The surface that this nanobody covers on large ribosomal subunit protein uL24 is made of several strands, a short helical turn and the neighboring loops. It is a mixed surface, with glutamates and basic residues lying among nonpolar side chains.

The target sequence is: MHIKKGDKVIVITGKDKGKTGTVIEALPKRDRVVVEGVNIVKKHQKPTQMNPEGGITEFEAAIHVSNVMLLDPKTNKPTRVGTKIEDGKKVRVAKKSGEIIK

The starting nanobody is: QWQLVESGGGLVQAGGSLRLSCTASGFHVSYRDIGWYRQTAGNEREWVAFIKRDGTTKYADSVKGRFTISRDNAKNTVYLQMNSLKPEDTAVYYCAAFRWLLIEHGDGPYYYWGQGTPVTVSS

A model of the two together, with the target as the first chain:
């Protein structure tokens, strides 16, 4: 999976198409990411000791990595991801700009 | 990693005020429900206040009208302004964030806690 925590991405399909956000979790074993502000779901919580009033909570659910593209850190446009060797280590690059994706 | 660090606790006389801070790292407070809790020795943690991601606030009956929870997105910090403090407010105060992960299994909430900040209210 080429997307990591901290990456800026854009949603390219589904109900959130066009939204941008930062990846707050990467789940590589499931090819999924959690993106801030994307795939917001509502869940009714029963009252508990930790939340005695309960109620509706909203949070980001994970989405499959195929639903997003990385944003080029230089141009802030969607980019495909390549790799190159930098100082003996493999790094990610935005294909069109050549900018390193940290 | 998600981290929460509480600060602002201390010793204050009854009727006084303190402002507690809960600074987050690894996530933005604007996208999470954040709560304040307190604990005395030998007891379970007691919910005090909650700020939802949409900005809605809720308070335990014992603190309504005296405590105010707020959020500063630029500083990634949630505050608890505690006014008209009473000796019964003496406790270690914790903030917590809720994490939900809705994939197949392992639904939340999972709670991430700070280390706590002690508050003592003297007579």
């Amino acid at each position: 999976m080429h997307i990591k925590k901290g990456d800026k991405v854009i949603v390219i399909t589904g109900k959130d198409k066009g939204k941008t956000g930062t990846v707050i979790e990467a789940l590589p074993k499931r090819d999924r990411v959690v993106v801030e502000g994307v795939n917001i779901v509502k869940k009714h919580q029963k009252p508990t000791q930790m939340n005695p009033e309960g109620g509706i909570t909203e949070f980001e659910a994970a989405i499959h990595v195929s639903n997003v593209m990385l944003l080029d850190p230089k141009t802030n446009k969607p980019t495909r991801v390549g790799t190159k060797i930098e100082d003996g280590k493999k790094v990610r690059v935005a294909k069109k700009s050549g900018e390193i994706i940290k | 990693q998600w981290q929460l660090v509480e600060s602002g606790g201390g010793l204050v006389q009854a009727g006084g005020s303190l402002r507690l801070s809960c600074t987050a790292s690894g996530f933005h407070v604007s996208y999470r429900d954040i709560g304040w809790y307190r604990q005395t020795a030998g007891n379970e943690r007691e919910w005090v206040a909650f700020i939802k991601r949409d900005g809605t606030t809720k308070y335990a009956d014992s603190v309504k009208g005296r405590f105010t929870i707020s959020r500063d997105n630029a500083k990634n910090t949630v505050y608890l302004q505690m006014n008209s403090l009473k000796p019964e407010d003496t406790a270690v105060y914790y903030c917590a964030a809720f994490r939900w992960l809705l994939i197949e299994h392992g639904d939340g909430p999972y709670y991430y806690w700070g280390q706590g900040t002690p508050v003592t209210v003297s007579s």

All structures and binding effects described here are predicted by computation, and none is measured in a laboratory. Residues are numbered sequentially along each chain, without an antibody numbering scheme. Each variant is compared with the parent sequence, meaning the best design up to that point.

The first variant combines R32E in CDR1 with L102G in CDR3. In the parent sequence, R32 forms a salt bridge with target E60, and L102 rests against target F59. The predicted effect is negative, and no reliable bound arrangement emerges. An acid facing E60 and the loss of a nonpolar side chain could each be responsible.

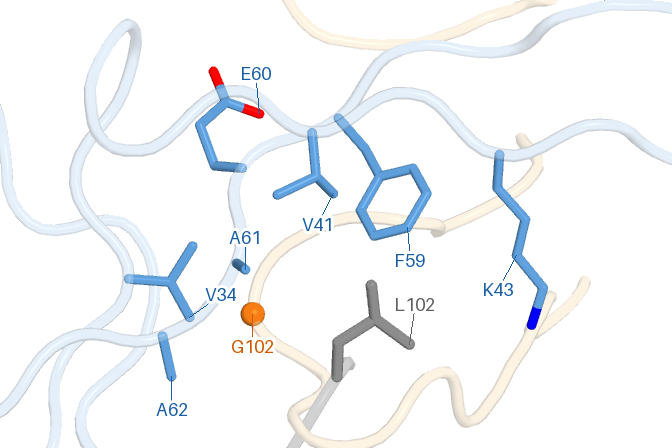
L102G is shown near target V34, F59 and E60, with the old side chain gray, the new one orange and target residues blue. Here and below, any dashes link polar atoms that lie close in one sampled model; the description keeps to bonds found in a majority of the models.

P109K replaces a CDR3 proline that only grazes target Q45. The predicted effect is neutral, so the parent sequence stays. The lysine makes equally little contact with Q45, which suggests a peripheral position. Elsewhere, binder R53 loses its salt bridge to target E60 and binder I103 leaves target R30, at no evident net cost.

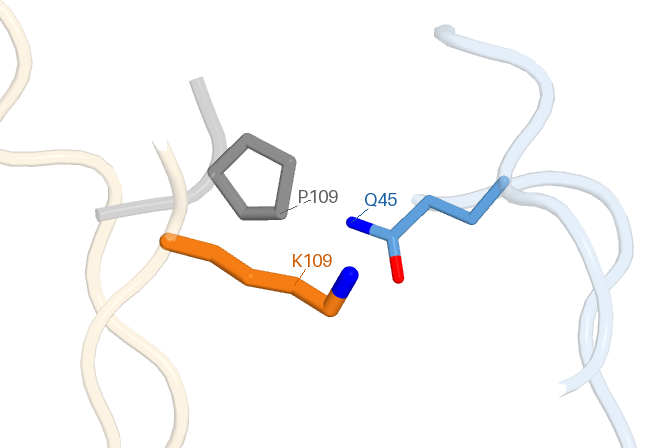
P109K is shown beside target Q45.

In CDR2, K58Y changes a lysine that lies against target E53 and pairs with its charge. This variant is superior by the score and becomes the parent sequence. The tyrosine keeps the contact with E53 without the salt bridge, so a broad ring may suit this loop better than a flexible charged chain. Other adjustments may contribute: binder H28 gains a hydrogen bond to target E36, while binder R53 and I103 lose their contacts with target E60 and R30, respectively.

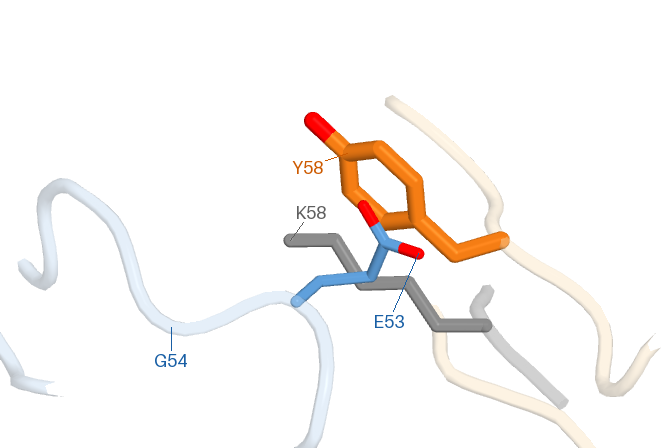
K58Y is shown with target E53 and G54.

The next variant carries H28D, F98L and W100L. Binder H28 hydrogen-bonds to target E36, F98 touches target N51, and W100 lies across target Q45, T57 and F59. Together the changes have a negative predicted effect, and the nanobody cannot be placed with confidence. Aspartate may repel E36, and the two leucines offer less surface than the rings they replace.

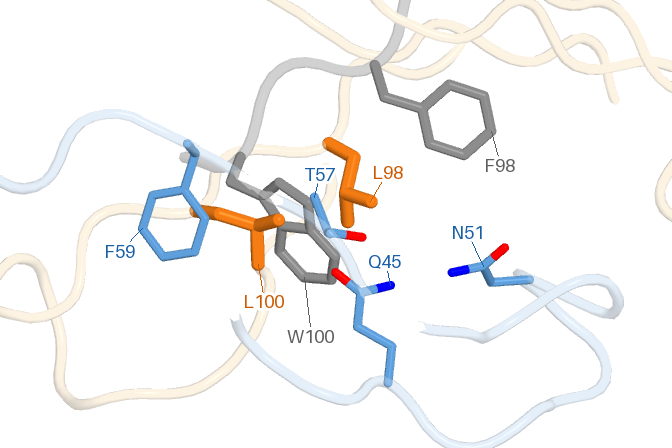
W100L and F98L are shown with target Q45, N51, T57 and F59.

F27R and R32K both fall in CDR1. F27 has only marginal contact with target E36, whereas R32 now bridges target E36 and E60. By the score, the variant is far inferior, with no dependable model of the complex. Lysine keeps the charge but may not span two acids as arginine does, and a charge at position 27 may disturb the loop.

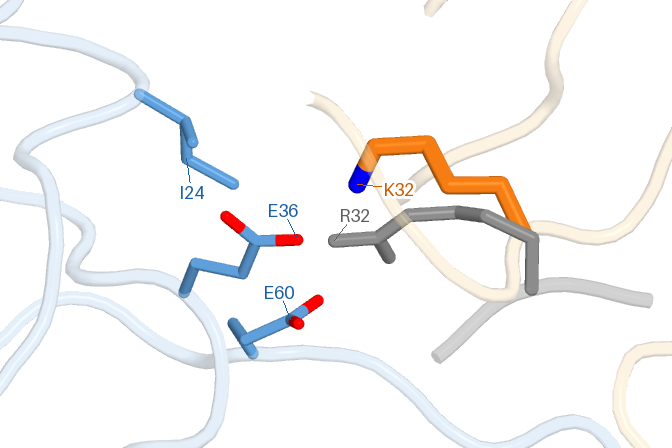
R32K is shown with target I24, E36 and E60.

H28A is paired with E104K, changing the histidine bonded to target E36 and a CDR3 glutamate that rests on target L27. The predicted effect is strongly negative, and the binding geometry is unresolved. Alanine cannot make a side-chain hydrogen bond, and lysine would bring positive charge toward target K29 and R30. Either could account for the loss.

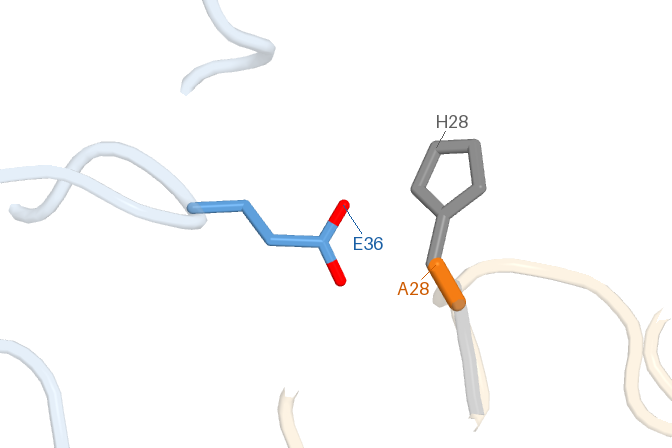
H28A is shown beside target E36.

Another variant combines R32Q, R53Y and L102F. In the parent sequence, R32 pairs with target E36 and E60, R53 touches target I40 and pairs with E58, and L102 sits against target L27 and V34. The result is much inferior by the score and yields no trustworthy placement. Removing two positive charges opposite an acidic patch is a likely cause, although the phenylalanine may also be too bulky.

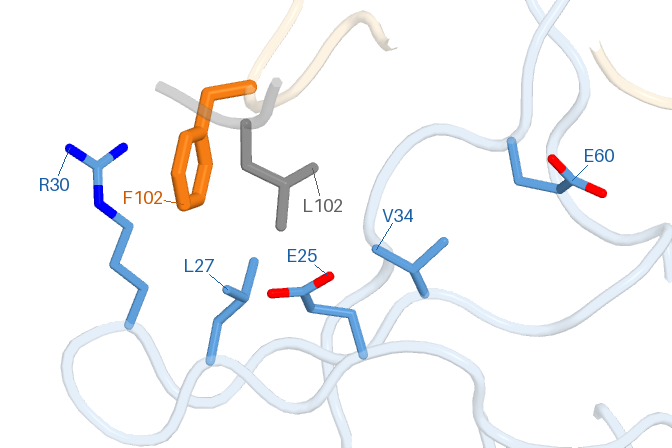
L102F is shown among target E25, L27, R30, V34 and E60.

F27H alone alters the CDR1 phenylalanine that just brushes target E36. Its predicted effect is strongly negative, leaving the bound arrangement uncertain. So slight a contact does not explain the result. The nonpolar ring may support the shape of CDR1, in which case F27R could also account for the earlier loss alongside R32K.

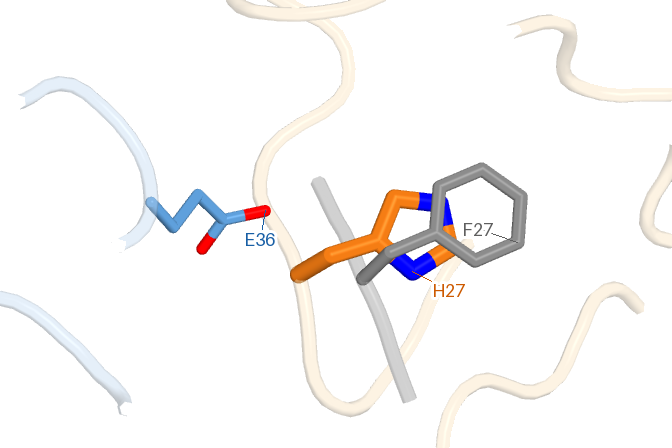
F27H is shown beside target E36.

R32M, Y58N and Y111F place one change in each CDR. R32 bridges target E36 and E60, Y58 leans on target E53, and Y111 lies against target M50. The variant is inferior by the score, and its contacts cannot be assigned reliably. Losing the charge at 32 or the ring at 58 seems more disruptive than losing a hydroxyl at 111, but the three effects are not separated.

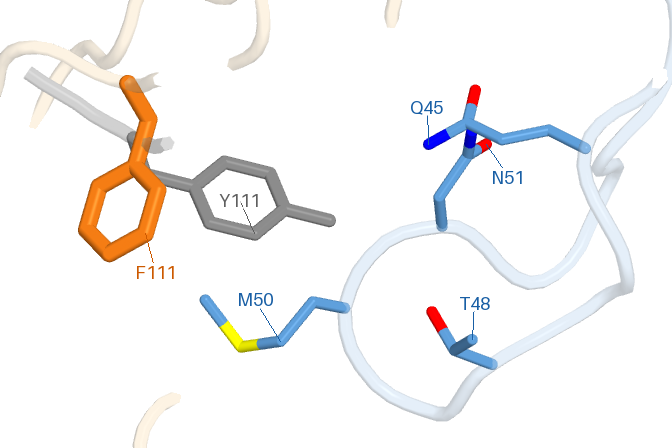
Y111F is shown with target Q45, T48, M50 and N51.

The combination H28K, R32H and E104M changes both CDR1 residues that bond to target E36, along with the glutamate on target L27. A large negative effect is predicted, with no well-defined complex. Histidine is shorter than arginine and mostly uncharged, so it probably cannot keep the salt bridges to E36 and E60. The other two changes may add to the cost.

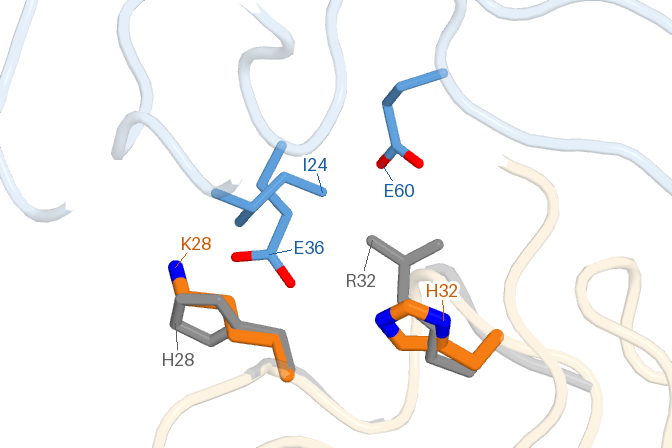
R32H and H28K are shown with target I24, E36 and E60.

Y111E exchanges the CDR3 tyrosine on target M50 for a glutamate. This single change makes the variant far inferior by the score, and no convincing placement is found. In the starting complex, M50 lies against binder Y37, Y111 and W113. Methionine packs well among aromatic rings, and a carboxylate probably spoils that nonpolar setting.

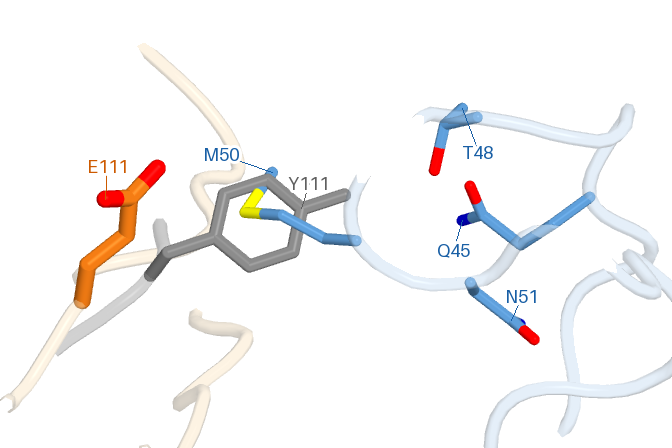
Y111E is shown with target Q45, T48, M50 and N51.

K52R, F98H and H105V come together in the next variant. K52 hydrogen-bonds to the backbone of target I56, F98 contacts target N51, and H105 skims target E25 and L27. The predicted effect is strongly negative, and the new contacts are uncertain. Arginine may fit the backbone site poorly, or the more polar ring at 98 may upset local packing.

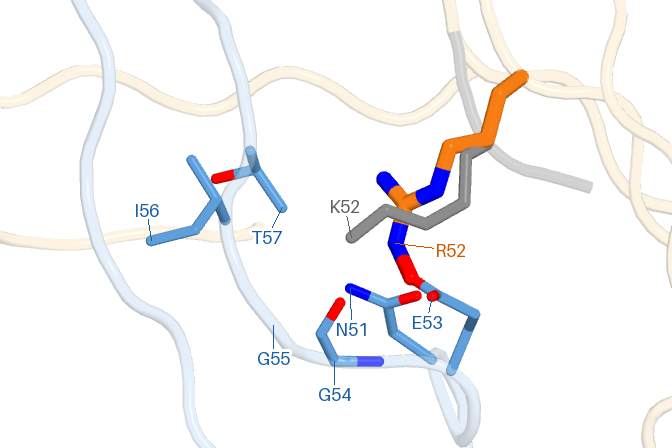
K52R is shown with target N51, E53, I56 and T57.

R32H and Y111N alter the arginine between target E36 and E60 and the tyrosine on target M50. By the score, this pair is inferior. The nanobody shifts, and neither new residue keeps a consistent contact. Binder H28, D33 and R99 lose their polar links to target E36, T57 and E25, respectively, while binder F50, K52 and R53 gain contacts with target N51, T57 and E60. The new contacts apparently do not make up for those lost.

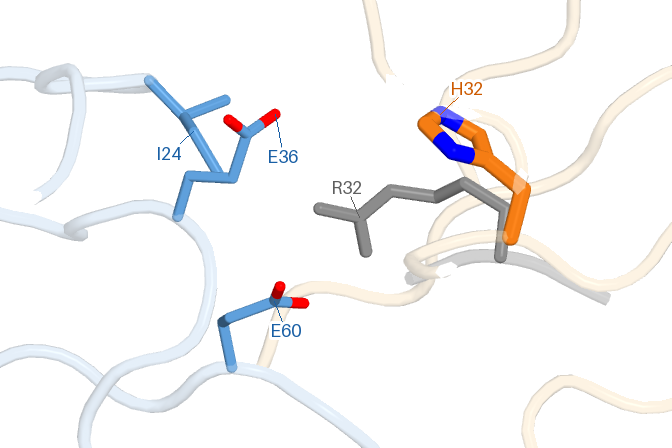
R32H is shown with target I24, E36 and E60.

Y31F, Y58W and L102V change residues that rest, in turn, on target E36 and G37, on target E53, and on target L27 and V34. The predicted effect is positive, and all three enter the parent sequence. F31 and W58 keep the same partners, while V102 touches target V34 and F59. Binder R99 adds packing against target E25, and binder I103 and E104 gain hydrogen bonds involving backbone atoms with target R30 and K29, although binder R32 loses its bridge to E36. A larger ring may cover E53 better, or valine may let CDR3 settle closer, but no single change can be credited.

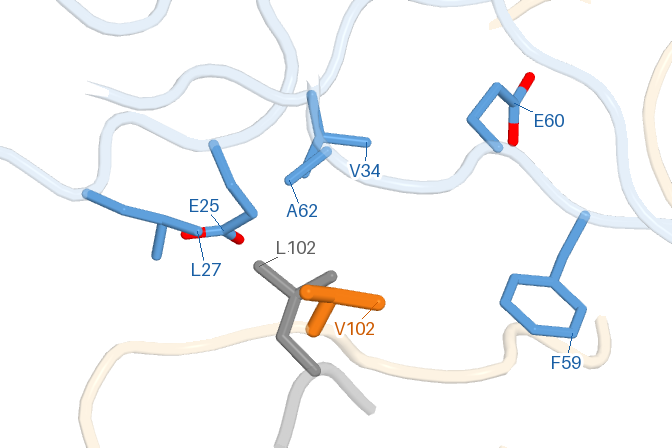
L102V is shown among target L27, V34 and F59.

I34M in CDR1 accompanies F50Y in CDR2. I34 has no persistent contact with the target, and F50 only just reaches target N51. The variant is superior by the score, and both changes are carried forward. Y50 now lies against N51, while M34 still lacks a regular target partner. The more polar ring may suit the asparagine, though methionine could also help through packing within the nanobody.

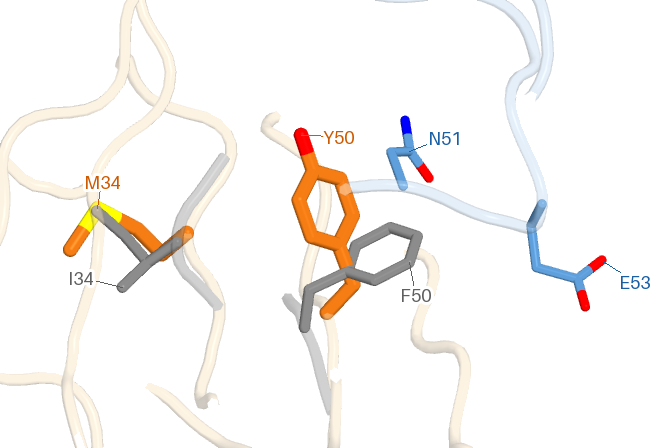
F50Y and I34M are shown with target N51 and E53.

R32Q is next combined with E104D. R32 pairs with target E60, and E104 touches target L27 and K29 while making hydrogen bonds through backbone atoms with K29 and R30. The predicted effect is strongly negative. D104 forms a salt bridge with target R30, but Q32 has no stable contact. Binder R53 switches from target E58 to E60, and binder R99 stops packing against target I24. The new ion pairs probably cannot replace the arginine and the fit of the longer glutamate.

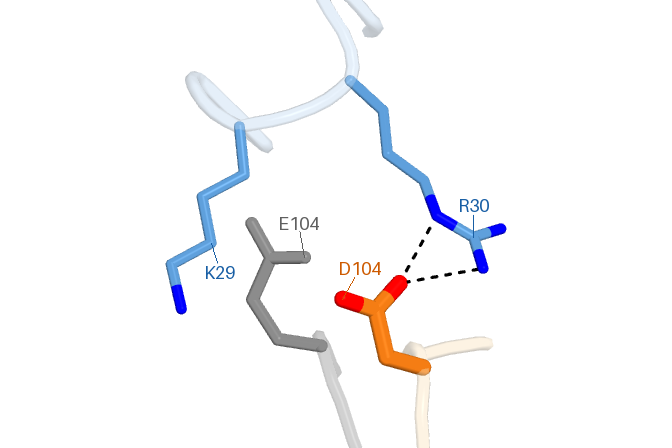
E104D is shown with target K29 and R30.

The best design overall is therefore the variant that adds I34M and F50Y. It differs from the start by Y31F, I34M, F50Y, K58W and L102V and is far superior to it by the score, although its interface is predicted with only moderate confidence.

Its sequence is: QWQLVESGGGLVQAGGSLRLSCTASGFHVSFRDMGWYRQTAGNEREWVAYIKRDGTTWYADSVKGRFTISRDNAKNTVYLQMNSLKPEDTAVYYCAAFRWLVIEHGDGPYYYWGQGTPVTVSS

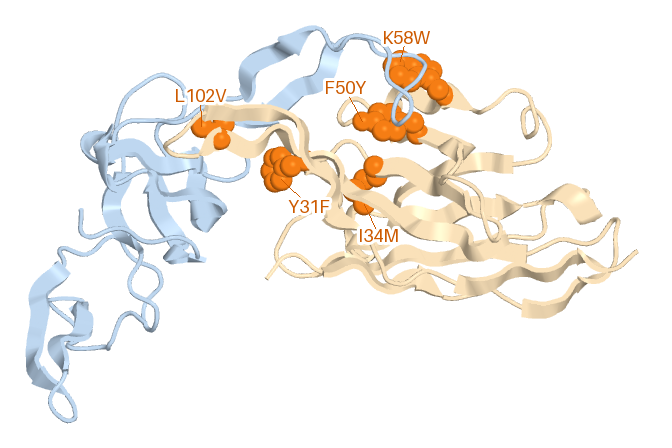
The whole final complex is shown with the target pale blue, the binder pale orange and the side chains that differ from the start as orange spheres.

For this target, the predictions favor aromatic side chains along the loop from M50 to E53: binder Y37, Y111 and W113 around M50, Y50 on N51, W47 on P52, and tyrosine or tryptophan at 58 on E53. Single changes support this pattern at 58 and 111, and also favor phenylalanine at 27. Opposite target E36 and E60, the predictions favor histidine at 28 and arginine at 32. Every variant that replaces either is inferior, although each also carries other changes. In CDR3, the best model keeps tryptophan at 100 on target F59, a compact nonpolar residue at 102 on target V34, and glutamate at 104 beside the helical turn. The predictions argue against an acid at 111, a polar residue at 27, and combinations that remove positive charge facing the target's glutamates or strip rings from the interface.